A lysine cradled by three antibody tyrosines marks this site on NAD kinase (nadK) from Syntrophomonas wolfei. The binder is an antibody Fv. All structures here are computer models, and all binding effects are predicted from them, not measured.

Target: MKIILVNNRFKENTEKKAQEIAGQLSALNVEVIIDNGLDEPYAGTVDFIMVLGGDGTMLRAARRYGQRAIPVLGVNMGTVGFLSNIEINELAEYLPLILREEYSLEARMMLEVAVFQQQSLLTRVFCLNELLLRSNSPRMLSFALEISGQKLEPYRGDGLIVSTTTGSTAYSLSAGGPIADPQLDAFIVTPVASHIINKRPLVVSPEREISLHLLEEREAIIGIDGQIKMDFGAENRVLIKRAPHPLLMVNLKAKPFFTSIDRSLQRQ

Starting Fv: VH: QVQLVQSGAEVKKPGASVKVSCKGSGYTFTGYYMYWVRQAPGQGLEWIGVINPDSGGTTYNQKFKDRATMTVDKSISTAYMELSRLRSDDTAVYYCARGLEPTYYVDYFDYWGQGTLVTVSS VL: DIVMTQSPDSLAVSLGERATINCKSSQSVLYDSNNKNYLTWYQQKPGQPPKLLIYWASTRESGVPDRFSGSGSGTDFTLTISSLQAEDVAVYHCQQYYSTPLTFGQGTKLEIK

H: and L: mark the binder's heavy and light chains, each numbered sequentially; unprefixed residues are the target's. The baseline is the best design so far.

## Round 1

What does H:Thr59Lys + H:Thr103Glu + L:Thr59Phe do? H:Thr59 grazes Gln117 and Leu122, H:Thr103's backbone hydrogen-bonds to Thr123, and L:Thr59 rests against Phe10.

Result: Computed binding holds level, and the baseline stays. H:Lys59 forms a salt bridge with Glu235, H:Glu103 adds contact with Val125, and L:Phe59 meets Phe10, without net benefit.

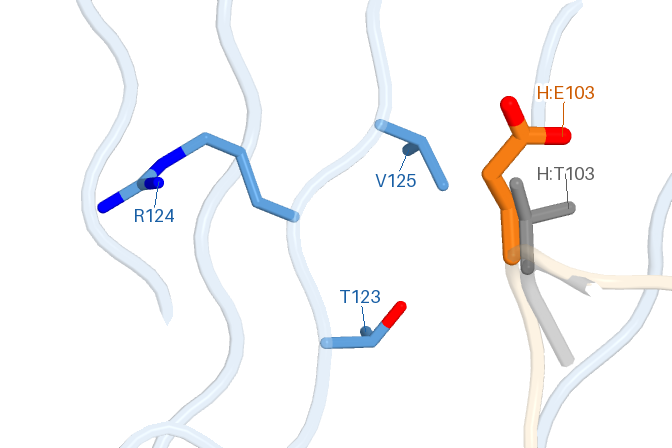
H:Thr103Glu (old side chain gray, new orange) with target residues Thr123, Arg124 and Val125 (blue). In every panel, a dashed line is a polar contact in that particular model; the text follows the consensus of the predictions, so the two can differ.

## Round 2

How does H:Tyr33Trp + H:Pro102Trp + H:Thr103Glu + H:Tyr111Ile fare? H:Tyr33 hydrogen-bonds to Leu122's backbone and, like H:Thr103, to Thr123; the other two lack steady contacts.

Result: The prediction hardly moves, so nothing is kept. H:Trp33 covers Leu122 and Thr123, and H:Trp102 meets Glu40 and Pro41, but contacts lost by H:Tyr105 may offset this.

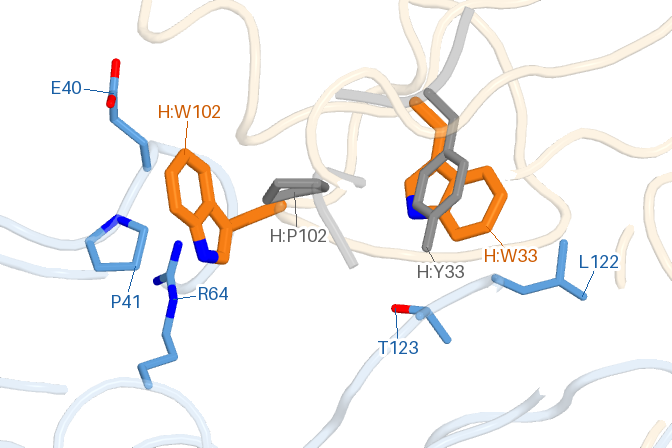
H:Tyr33Trp + H:Pro102Trp with Glu40, Pro41, Leu122 and Thr123.

## Round 3

What follows from H:Pro102Tyr + L:Ser33Tyr? The proline has no steady partner; the serine hydrogen-bonds to Tyr171 and touches Gly226.

Result: Computed binding goes down sharply, and the pair is dropped. No reliable pose emerges, so contacts cannot explain why.

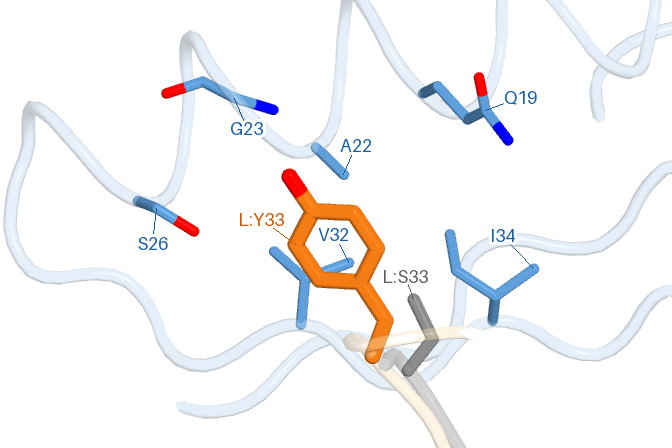
L:Ser33Tyr, with the old binder overlaid on the new pose, near Gln19, Ala22 and Ser26.

## Round 4

What about H:Thr103Gln + L:Asp32Tyr? The threonine's backbone bonds to Thr123, and the aspartate forms a salt bridge with Arg134.

Result: This pair is computed to be strongly unfavorable and is discarded. The pose is uncertain, and neither substitution can be singled out.

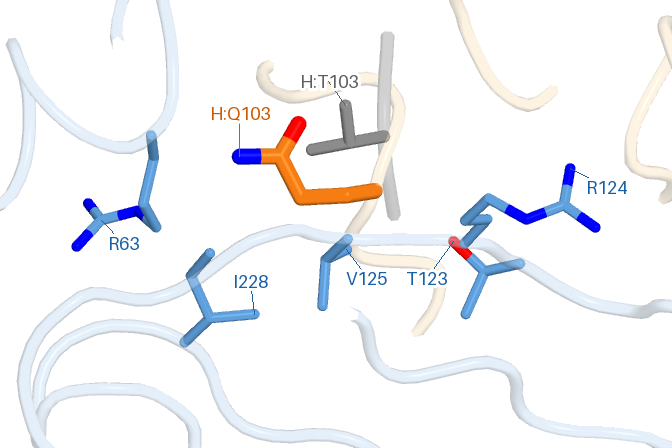
H:Thr103Gln with Arg63, Thr123, Val125 and Ile228.

## Round 5

How does H:Pro102Tyr + H:Thr103Glu + L:Ser33Tyr compare? The proline lacks a partner, the threonine bonds to Thr123, and the serine to Tyr171.

Result: Computed binding goes far down, leaving the baseline in place. H:Glu103 pairs with Arg60 and Arg64, but H:Tyr104 leaves Ile228, and H:Tyr105 leaves Leu122 and Thr123. The lost packing may outweigh the new salt bridges.

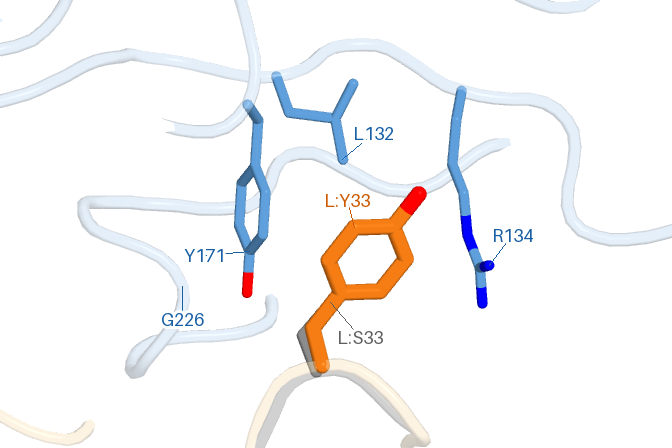
L:Ser33Tyr with Leu132, Arg134, Tyr171 and Gly226.

## Round 6

What happens with H:Gly31Arg + H:Pro102Tyr + H:Val106Leu + L:Ser33Tyr? The glycine and proline lack steady contacts, the valine grazes Asp231, and the serine meets Tyr171 and Gly226.

Result: The set is computed to be favorable and becomes the baseline. H:Leu106 lies along Lys229, Met230 and Asp231, H:Tyr102 meets Pro41, and L:Tyr33 adds Leu132 and Arg134. The difference from round 3 is H:Arg31 and H:Leu106. Since the arginine only brushes Glu40, leucine's longer nonpolar reach is the likelier help.

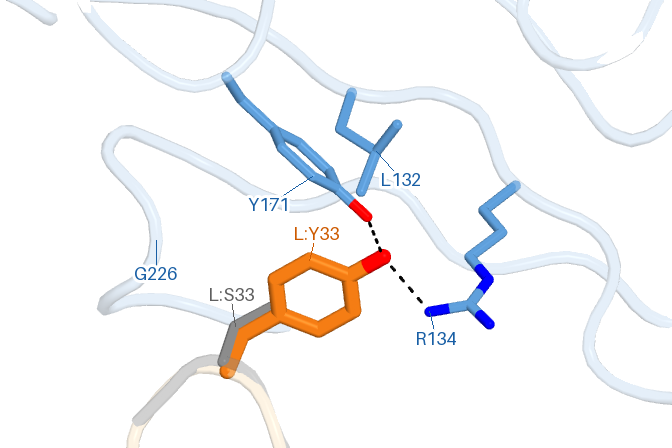
L:Ser33Tyr beside Leu132, Arg134, Tyr171 and Gly226.

## Round 7

What does H:Tyr104Trp + L:Asp32Gln change? The tyrosine lies along Ile228 to Met230 and hydrogen-bonds to Lys229's backbone; the aspartate pairs with Arg134.

Result: Computed binding goes down steeply, and neither is kept. The hydrogen bond and salt bridge vanish, and H:Leu106 loses Lys229. A poorer fit along that strand may contribute.

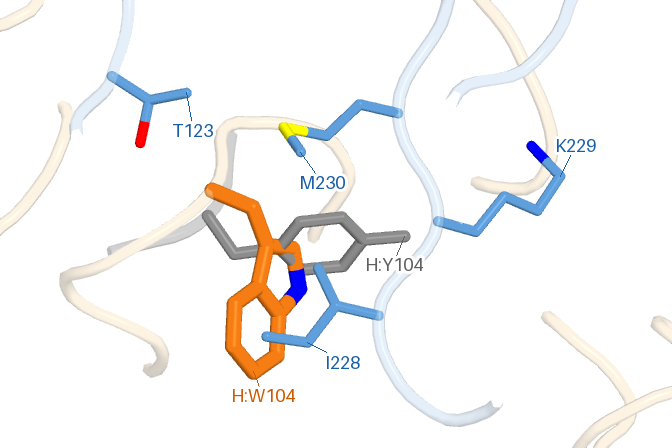
H:Tyr104Trp with Thr123, Ile228, Lys229 and Met230.

## Round 8

Where does H:Tyr104Thr + L:Thr59Tyr lead? H:Tyr104 holds the strand around Lys229, while L:Thr59 touches Phe10.

Result: The combination is computed to be very unfavorable, so the baseline stands. L:Tyr59 keeps Phe10, but H:Thr104 touches only Ile228, and H:Tyr102, H:Thr103 and H:Leu106 all lose contacts. The loop seems to sit less well in this combination.

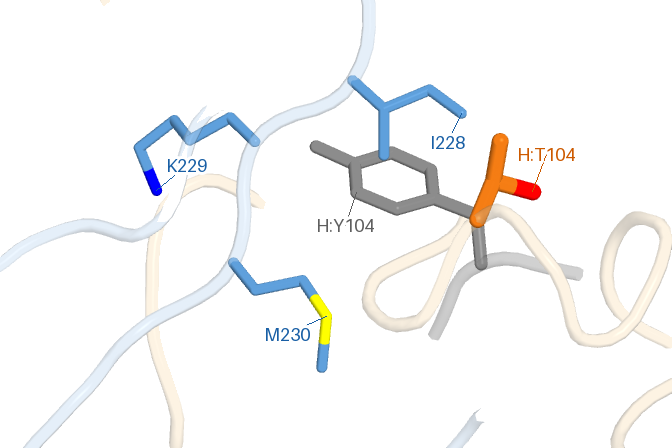
H:Tyr104Thr with Ile228, Lys229 and Met230.

## Round 9

What comes of H:Tyr33Trp + H:Thr59Lys + H:Thr103Glu? H:Tyr33 bonds to Leu122 and Thr123, H:Thr59 skims Gln117 and Leu122, and H:Thr103 bonds to Thr123.

Result: Computed binding is essentially unchanged, as is the baseline. H:Trp33 and H:Lys59 press against Leu122, while H:Tyr105 loses it and H:Glu103 finds no partner. Gains and losses may cancel.

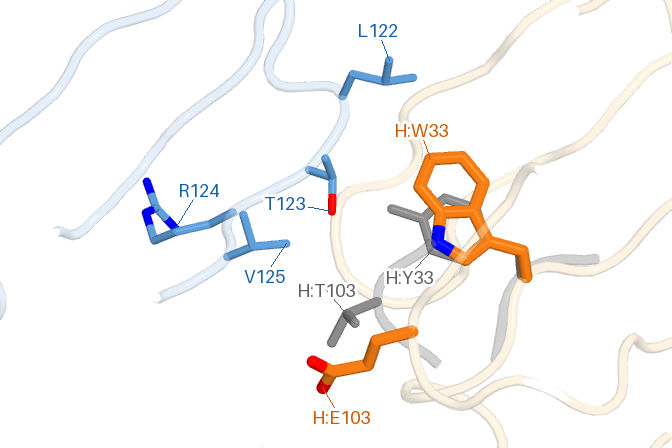
H:Tyr33Trp + H:Thr103Glu with Leu122, Thr123, Arg124 and Val125.

## Round 10

How does H:Thr103Glu + L:Thr59Tyr perform? The threonines contact Thr123 and Phe10, respectively.

Result: The pair is computed to be about neutral and is set aside. H:Glu103 pairs with Arg63 and L:Tyr59 stays on Phe10, but H:Thr28 loses a hydrogen bond to Glu40, perhaps evening things out.

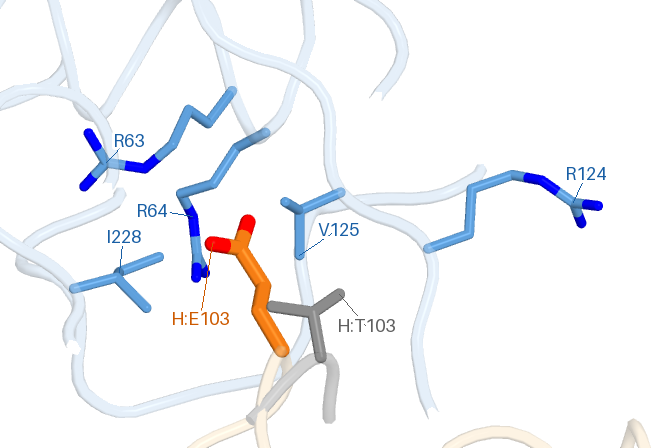
H:Thr103Glu with Arg63, Arg64, Val125 and Ile228.

## Round 11

What is the effect of H:Arg31Asn + H:Tyr33Trp + H:Leu100Arg + L:Thr59Phe? The arginine brushes Glu40, the tyrosine bonds to Leu122 and Thr123, the leucine grazes Leu38, and the threonine touches Phe10.

Result: Computed binding goes up, and all four enter the baseline. H:Asn31 hydrogen-bonds to Glu40, H:Trp33 covers Leu122 and Thr123, and H:Ser55 picks up Leu122's backbone. H:Arg100 and L:Phe59 keep the earlier partners. The short amide may suit Glu40, though no substitution is isolated.

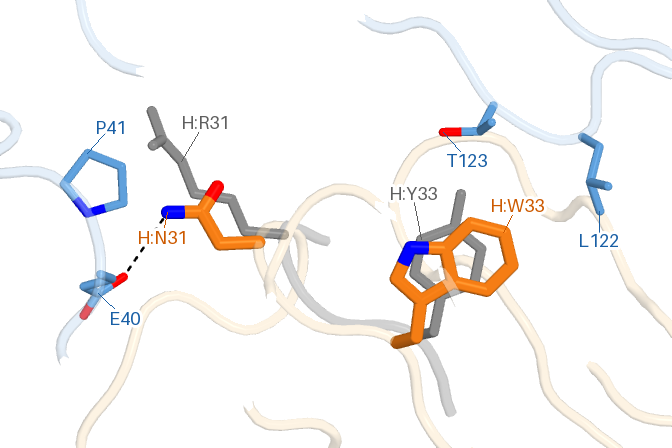
H:Arg31Asn + H:Tyr33Trp with Glu40, Pro41, Leu122 and Thr123.

## Round 12

What does L:Asp32Tyr do alone? The aspartate's negative charge pairs with Arg134.

Result: Computed binding stays about level, and the aspartate remains. The tyrosine makes no steady contact, suggesting that this salt bridge adds little, as is common when water competes for the charges.

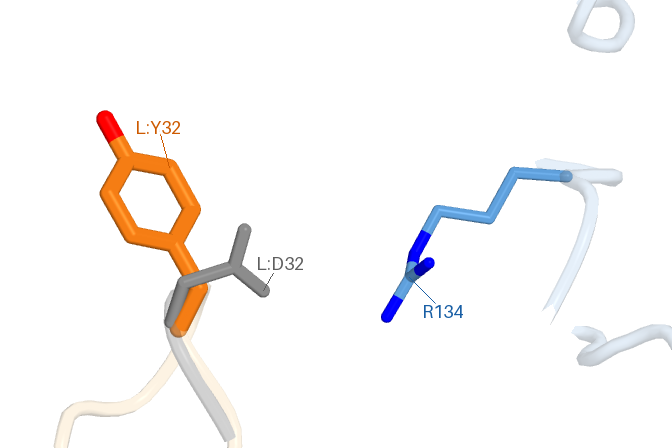
L:Asp32Tyr with Arg134.

## Round 13

How does L:Phe59Tyr fare? The phenylalanine ring lies against Phe10.

Result: The substitution is computed to be roughly neutral and is not adopted. Tyrosine keeps the ring contact, so its hydroxyl apparently adds nothing.

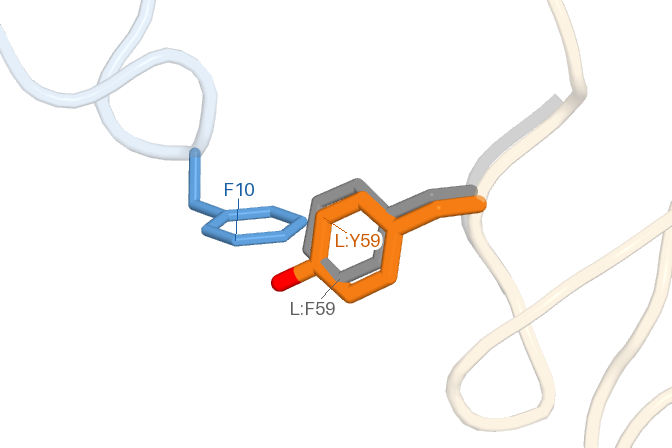
L:Phe59Tyr with Phe10.

## Round 14

What happens with H:Thr59Lys + H:Thr103Glu + H:Tyr104Thr? In this baseline, H:Thr59 skims Gln117 and Leu122, H:Thr103 grazes Thr123, Val125, Ile228 and Met230, and H:Tyr104 rests on Ile228 and Met230.

Result: The trio is computed to be favorable and is carried forward. H:Lys59 hydrogen-bonds to Gln117 and leans on Leu122, H:Glu103 pairs with Arg63, and H:Thr104 touches Ile228 and bonds to Lys229's backbone. Each appears earlier in sets that bring no gain, so context seems to matter. Perhaps the smaller threonine lets the glutamate settle between Arg63 and Ile228.

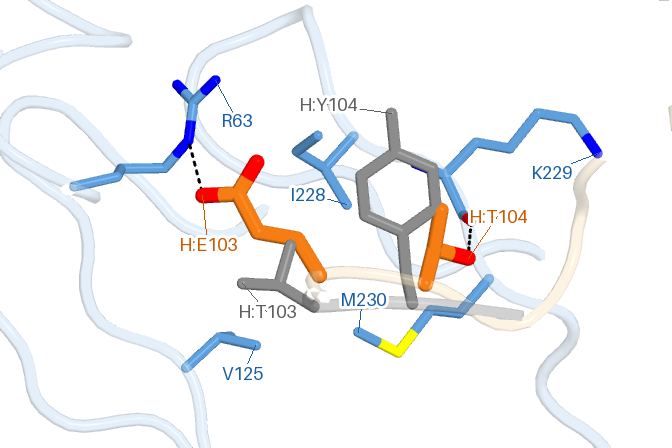
H:Thr103Glu + H:Tyr104Thr with Arg63, Ile228, Lys229 and Met230.

## Round 15

What does L:Tyr31Asp bring? The tyrosine lies against Ile221 and Lys229.

Result: Computed binding barely shifts, and the baseline holds. L:Asp31 takes over the Arg134 salt bridge from L:Asp32, which looks more like an exchange than an addition.

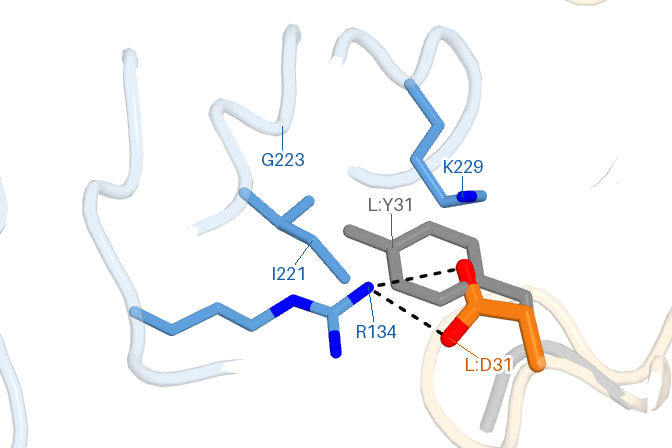
L:Tyr31Asp with Arg134, Ile221, Gly223 and Lys229.

## The best design

The round 14 design is best overall, with computed binding far above the start. It combines the substitutions of rounds 6, 11 and 14, with H:Asn31 superseding H:Arg31, and its interface is modelled with confidence.

Final Fv: VH: QVQLVQSGAEVKKPGASVKVSCKGSGYTFTNYWMYWVRQAPGQGLEWIGVINPDSGGTKYNQKFKDRATMTVDKSISTAYMELSRLRSDDTAVYYCARGREYETYLDYFDYWGQGTLVTVSS VL: DIVMTQSPDSLAVSLGERATINCKSSQSVLYDYNNKNYLTWYQQKPGQPPKLLIYWASFRESGVPDRFSGSGSGTDFTLTISSLQAEDVAVYHCQQYYSTPLTFGQGTKLEIK

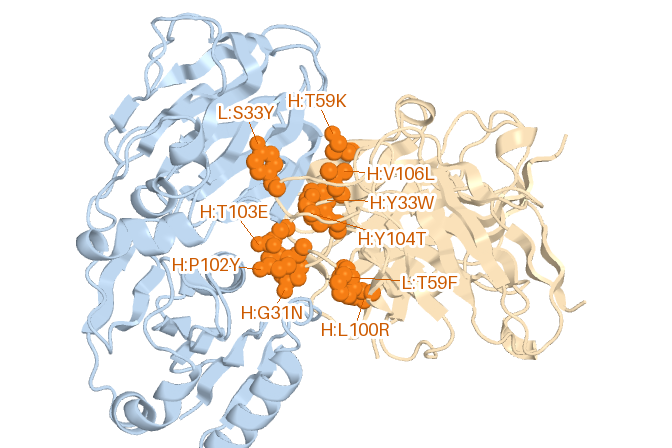
The final complex, with the target pale blue, the binder pale orange and side chains that differ from the start as orange spheres.

## What this target wants

The predictions favor close packing and backbone hydrogen bonds along the strand from Gln227 to Asp231. Small, polar H:Thr104, aromatic H:Tyr105 and aliphatic H:Leu106 line it, L:Tyr31, L:Tyr38 and L:Tyr98 surround Lys229, and polar L:Asn34 and L:Thr100 bond to its ends. Around Leu122 and Thr123, the favored design combines the broad ring of H:Trp33 and the long chain of H:Lys59 with hydrogen bonds from H:Asn52 and H:Ser55.

Elsewhere, it offers Glu40 hydrogen-bond donors such as H:Asn31, and Arg63 the acid H:Glu103. Rings cover other patches: H:Tyr102 on Pro41, L:Tyr33 on Leu132 and Tyr171, and L:Phe59, or equally tyrosine, on Phe10.

The predictions disfavor combinations that loosen the loop from H:Tyr102 to H:Leu106, even when they add salt bridges, and they disfavor H:Tyr102 with L:Tyr33 in the absence of the other round 6 changes. Every computed gain comes from a group of substitutions, so avoid assuming that one will help without its partners.